The starting design is a 64-residue minibinder whose two helices lie against TusD, a sulfur transfer complex subunit from Pasteurellaceae. All structures and binding outcomes here are predictions from modeled interfaces, not measurements.

Target: MRYVLQVTQPLYGGQGSALALQLAQTLLKCGHQLDQVFFYREGVYHGNAYTYPASDEPNLLLQWQAFARQYQVRLNLCVAAAQRRGVVSAQSAVDGMQDNLAAGFEIAGLGEFTRAVLDADRLISI

Starting design: SAEEILETIETIEEMVRDLFREMKTASKKEKVEIQEDINSLENALKALYKRYEKERRREARRAQ

Predicted structure:
């Protein structure tokens, strides 16, 4: 089956990111397709290059980046949600903002997301 | 299945509600951008509702 995964929970502060990554890995290992991971609301913090784990936390940013490289999966941040939360690329930055987008992540609009959802068999939101 | 399409519809509808809430406190520039996002989501909902009804009818015929 072809999936789109939406992640609304932040990188740290709960179990949502780790569960989403585990689900994404499991879908691909089971032979399903994953069109993209779409980060929405607080999920856009996944793409902030200036994040650093606490000493007792795994480096989930590195794990997401490794996942995207290994499986060639797009990690898309909602442009509006990212801008409101201070995560921008050079292309999505507005007045005075500096590019802080983590490697492996892209800024994307809701138009691209909706097309992916319409082309997929299922949307899962975490 | 029709249930899976309905779950997708519900997720997209929640996103539309989020954007309407954000519209209330948005600047003039932000309102234009939010409206474009709402339009994209509503267009997807139109297509999803058509798919949902088609799948629901198909499932009902198979149950007869």

On binder helix 1, Thr8 and Thr11 rest against target Leu123, Ile12 meets target Phe113, and Met15 touches both Phe113 and target Tyr40. The binder's Glu7, Glu14, Asp18 and Glu22 form salt bridges with target arginines. Binder helix 2 follows the target helix bearing Leu110, Thr114 and Leu118. Substitutions are always in the binder, and each design is built from and compared with the baseline, the best design so far.

## Design 1: Position 15

M15W+K29S, compared with the baseline, is predicted to reduce affinity sharply. No reliable bound arrangement emerges. Met15 fits against target Tyr40 and Phe113, whereas Lys29 has no lasting contact. A rigid indole may be too bulky for a space that suits flexible methionine, although the two substitutions are not tested separately.

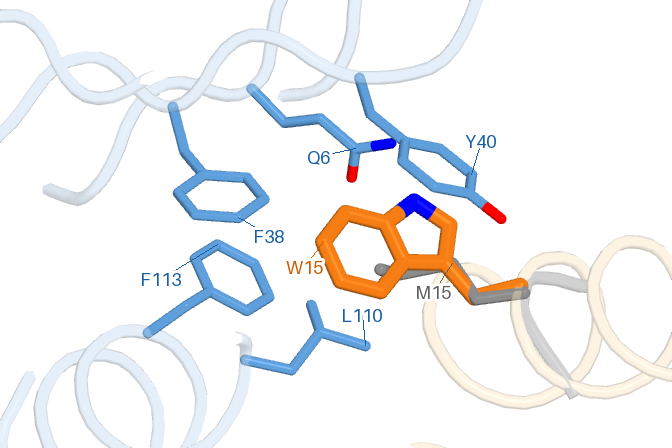
M15W near target Tyr40, Leu110 and Phe113, with the old side chain gray, the new one orange and target residues blue. In every panel, a dashed line is a polar contact in that particular model; the text counts only contacts that most of the models share.

## Design 2: Position 12

The I12V+K29E variant performs worse than the baseline in the model. Valine, one carbon shorter than isoleucine, no longer reaches target Phe113. Position 29 stays clear of the target, so lost hydrophobic contact is the likelier cause.

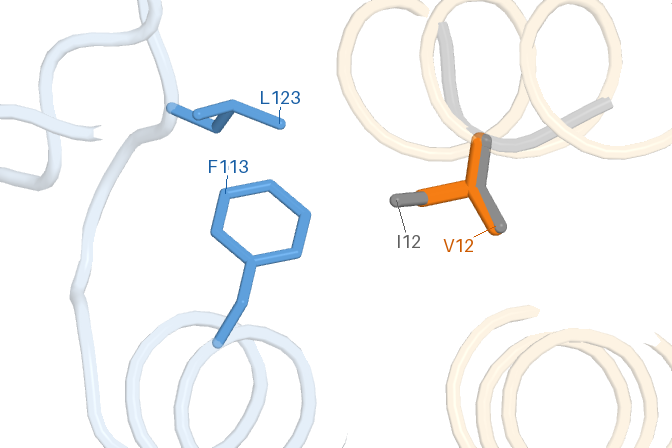
I12V beside target Phe113 and Leu123.

## Design 3: Along helix 2

Predicted affinity for I34F+A47P stays about the same. Phe34 makes a new contact with target Arg84, and Pro47 sits more firmly against target Leu118 than alanine does. However, binder Glu14 loses its salt bridge to target Arg41, and proline tends to strain a helix. Gains and costs may cancel, and the starting design remains the baseline.

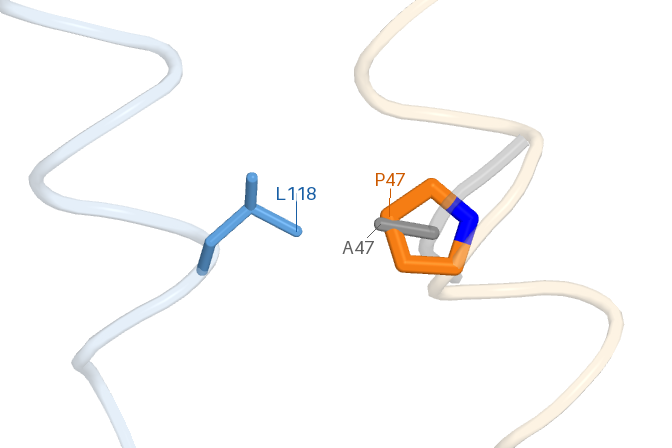
A47P beside target Leu118.

## Design 4: Positions 11 and 18

T11I+D18Y likely favors complex formation, according to the model. Thr11 touches only Leu123 on the target's strand, but the nonpolar Ile11 extends to Ile124 and Ser125. Tyr18 gives up the aspartate's salt bridge to lay its ring against target Tyr40 and Arg41, and binder Ile12 now reaches Leu123 too. Broader packing plausibly explains the gain. Both substitutions enter the baseline.

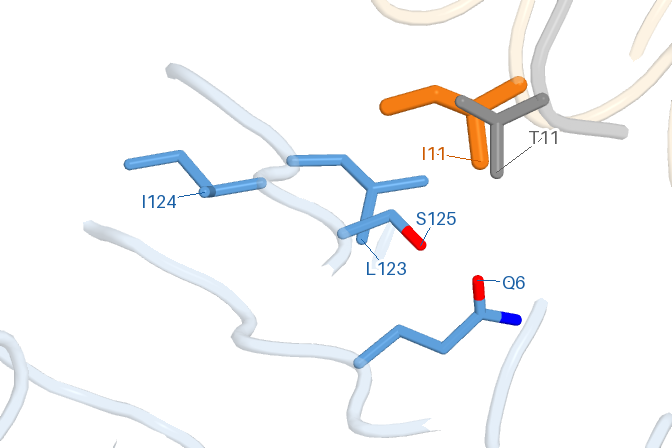
T11I with target Gln6, Leu123, Ile124 and Ser125.

## Design 5: Across both helices

E7M+M15L+I34V+L41Q is predicted to make the binder hold the target far less well. Met7 cannot keep the salt bridge to target Arg122. Leu15 retains target Tyr40 but trades Phe113 for Leu110, and binder Ile12 also loses Phe113. Gln41 replaces nonpolar contact with target Thr114 by a hydrogen bond, while position 34 makes no contact before or after. Uncovering Phe113 may be costly, but the blame cannot be divided.

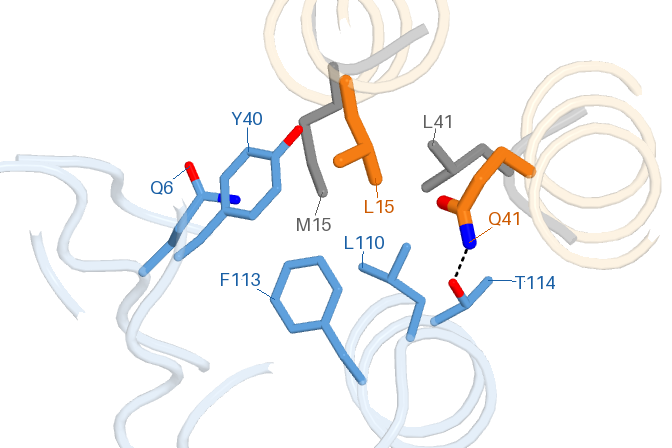
M15L and L41Q among target Tyr40, Leu110, Phe113 and Thr114.

## Design 6: Polar and nonpolar exchanges

E7M+I12Q+I34V+D37A is predicted to lower affinity greatly, and the model finds no dependable pose. The design removes the charge facing target Arg122 and shortens Asp37, which touches target Leu110. It also puts a polar amide where Ile12 meets target Phe113 and Leu123, probably a poor match for that oily surface.

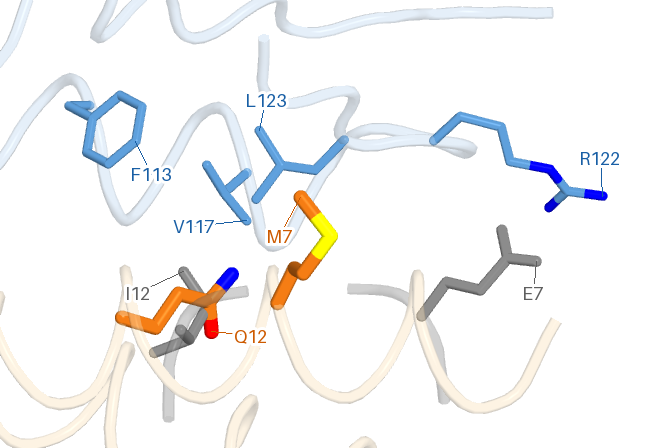
I12Q and E7M near target Phe113, Val117, Arg122 and Leu123.

## Design 7: Positions 8 and 40

Against the target, T8M+S40Y is modeled to outperform the baseline. Met8 stretches beyond the threonine's contact with target Leu123 to Asp121 and Arg122. Binder Ser40 only grazes the target, whereas tyrosine there covers target Leu110 and Gly111. Binder Arg51 gains a hydrogen bond to the backbone of target Ala120, though its packing against Leu118 lapses. The larger side chains appear to fill unused space, and both are carried forward.

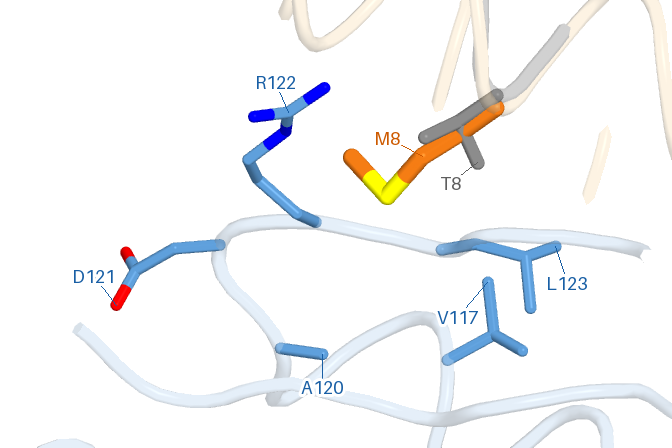
T8M with target Val117, Ala120, Asp121, Arg122 and Leu123.

## Design 8: Position 8 and distant sites

Predicted affinity for M8K+K28G+L45I+R62E is essentially unchanged. Lys8 lays its long chain against target Val117, Asp121 and Arg122 and hydrogen bonds to the backbone of Val117 and Ala120. This may offset the loss of binder Ile12's contacts with target Phe113 and Leu123. The other substituted positions stay off the interface, and the baseline stands.

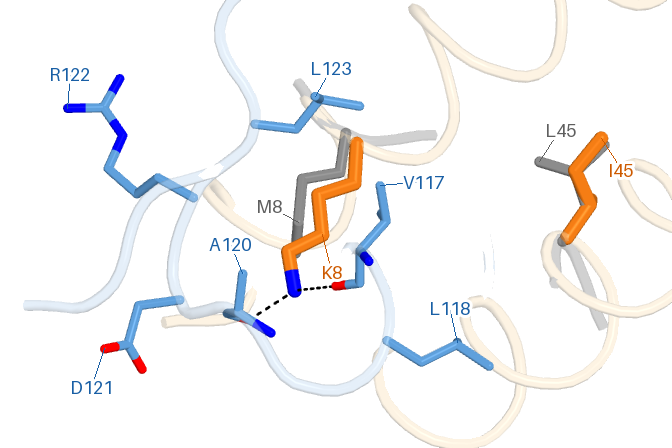
M8K and L45I with target Val117, Leu118 and Ala120 through Leu123.

## Design 9: Positions 4, 8, 37 and 51

E4N+M8V+D37R+R51I likely disfavors complex formation strongly, as no convincing complex is predicted. In the baseline, Glu4 and Met8 touch target Arg122, and Asp37 touches target Leu110. Valine lacks methionine's reach, and isoleucine cannot reproduce Arg51's hydrogen bonds to the backbone of target Leu118 and Ala120. Any of these changes could contribute.

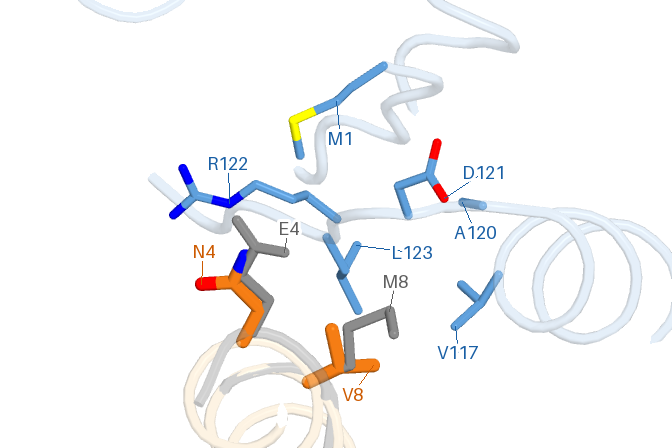
M8V and E4N, laid onto the baseline's pose, near target Met1, Val117 and Ala120 through Leu123.

## Design 10: Positions 22, 40, 48 and 51

With E22T+Y40N+L48M+R51Y, the binder is expected to bind much more weakly, again without a trustworthy pose. Threonine cannot form Glu22's salt bridge to target Arg84, and asparagine offers less cover for target Leu110 and Gly111. Both Leu48 and Arg51, which engage target Leu118, are also replaced. The losses may compound.

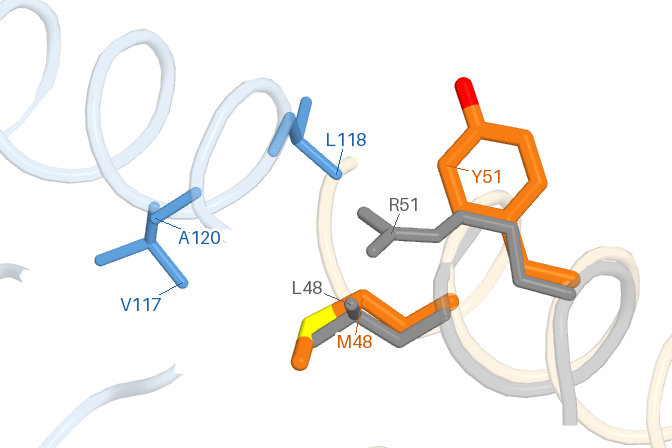
L48M and R51Y near target Val117, Leu118 and Ala120.

## Design 11: The two tyrosines

Y18E+Y40H is predicted to preserve affinity. Glu18 loses the ring's contact with target Tyr40 but still lies along target Arg41 and adds a salt bridge to it. His40 keeps the contacts with target Leu110 and Gly111, suggesting that a smaller ring suffices. The baseline retains its tyrosines.

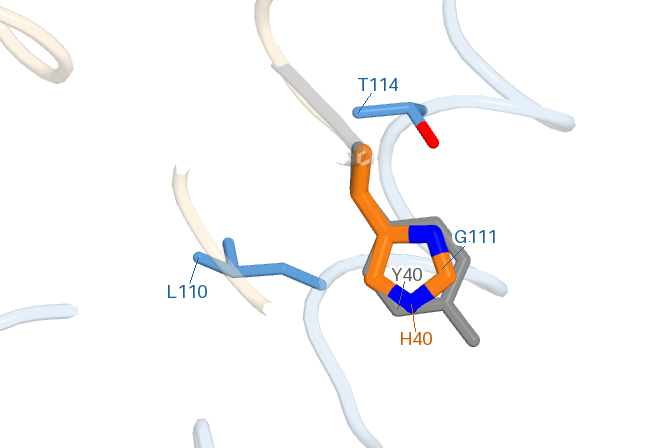
Y40H with target Leu110, Gly111 and Thr114.

## Design 12: Positions 4 and 19

The E4G+L19K variant performs on par with the baseline in the model. Gly4 gives up most of the contact with target Arg122, and Lys19, like leucine, only brushes target Tyr40 and Leu110. Neither original side chain seems essential, and the baseline is unchanged.

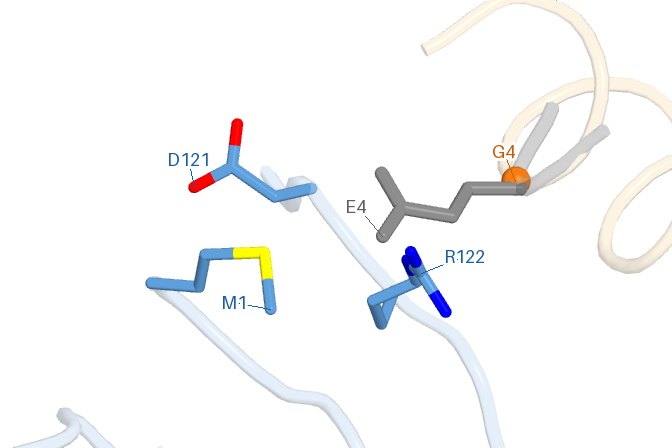
E4G near target Met1, Asp121 and Arg122.

## Design 13: Positions 44 and 51

Predicted affinity for A44G+R51I falls steeply. Without alanine's methyl group, position 44 nearly loses touch with target Thr114 and Leu118, and glycine also tends to destabilize helices. Ile51 leaves the target altogether, forfeiting the backbone hydrogen bonds. Together they probably loosen this stretch of helix 2, despite a new contact between binder Met8 and target Val117.

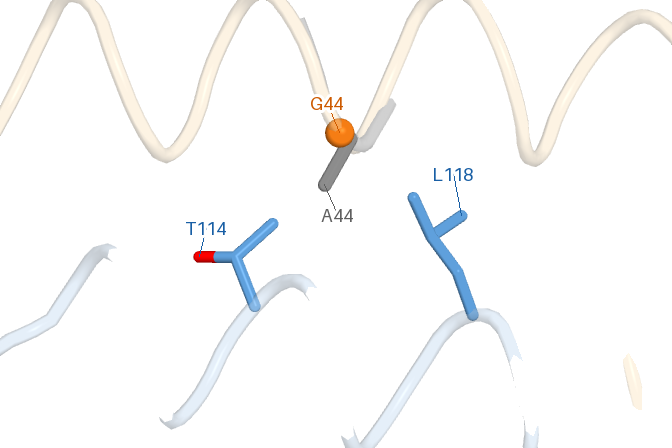
A44G facing target Thr114 and Leu118.

## Design 14: Positions 22 and 30

E22D+E30H likely disfavors complex formation in the model. Asp22 keeps the salt bridge to target Arg84, but His30 loses the glutamate's faint contact with it, and binder Tyr18 slips off target Tyr40. The shorter acid may shift helix 1, or Glu30's charge may be missed. The contacts do not settle the cause.

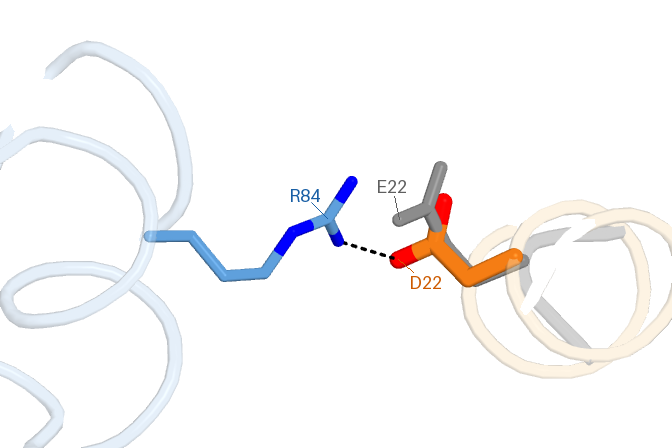
E22D beside target Arg84.

## Design 15: Positions 11 and 18 revisited

Restoring the starting residues with I11T+Y18D is predicted to weaken binding. Thr11 retreats to target Leu123 alone, and Asp18 trades ring packing for a salt bridge to target Arg41. Since design 11 tolerates an acid at position 18, losing Ile11 may matter more, though aspartate is shorter than the glutamate tested there.

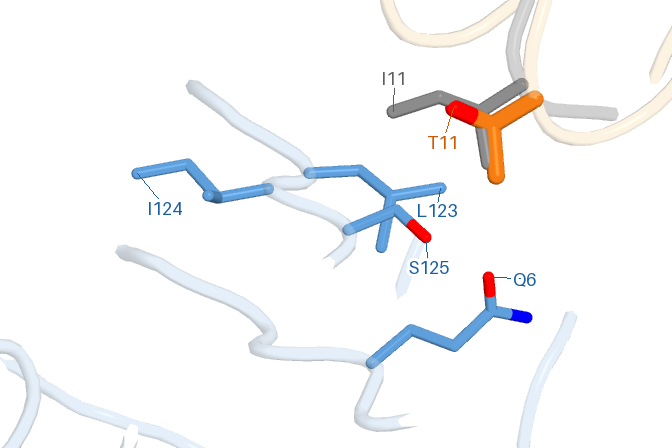
I11T with target Gln6, Leu123, Ile124 and Ser125.

## Design 16: The interface rim

E4R+L19Q+K29R+A47E is predicted to enhance affinity. Gln19 turns a glancing contact into a hydrogen bond with target Tyr40. Arg4 reaches target Met1, although it sits near the like-charged Arg122. Arg29 grazes target Asp95, and Glu47 maintains contact with target Leu118. Elsewhere, binder Tyr18 hydrogen bonds to target Arg85, Met8 exchanges target Leu123 for Val117 and Ala120, and Arg51 loses its bond to Ala120. The new polar contacts may account for the gain, but no substitution is isolated. All four are kept.

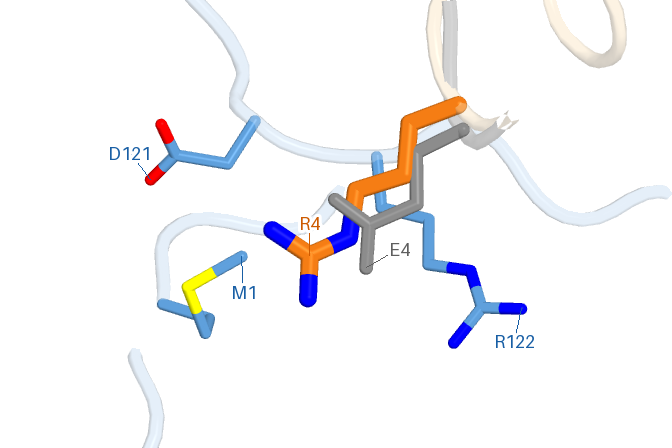
E4R near target Met1, Asp121 and Arg122.

## What the target favors

Design 16 is the best overall, combining the substitutions of designs 4, 7 and 16. Its interface is modeled with confidence, and its predicted binding is far better than that of the starting design.

Final design: SAERILEMIEIIEEMVRYQFREMKTASKREKVEIQEDINYLENALKELYKRYEKERRREARRAQ

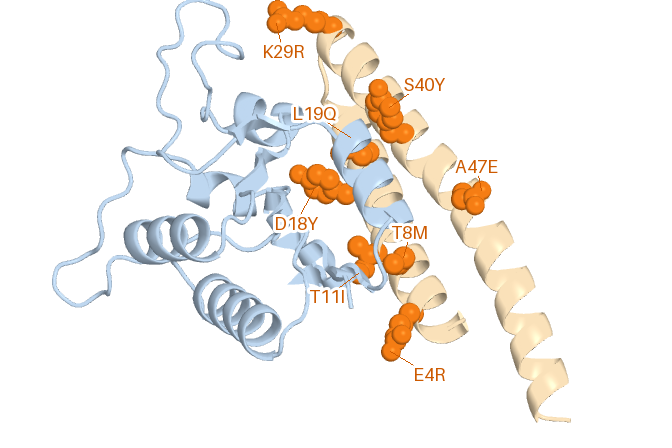
The final complex, with the target pale blue, the binder pale orange and side chains that differ from the start as orange spheres.

The predictions favor a nonpolar face on binder helix 1: Ile11 along target Leu123 to Ser125, Ile12 against Phe113, and Met15 against target Tyr40 and Phe113. Binder position 8 suits a long side chain, methionine or lysine, and position 18 accepts tyrosine or glutamate beside target Arg41. Around this face, the best design pairs Glu7 with target Arg122, Glu22 and Glu30 with target Arg84, and Gln19 with target Tyr40.

On binder helix 2, the predictions favor a ring at position 40 over target Leu110 and Gly111, Ala44 against Thr114, and Leu48 and Arg51 at Leu118, with the arginine bonding to the target backbone.

They argue against smaller or polar residues at binder position 12, tryptophan or leucine at 15, glycine at 44, removal of the glutamates facing Arg122 and Arg84 from positions 7, 22 and 30, and replacement of Arg51. Every design combines substitutions, so each of these preferences remains an inference.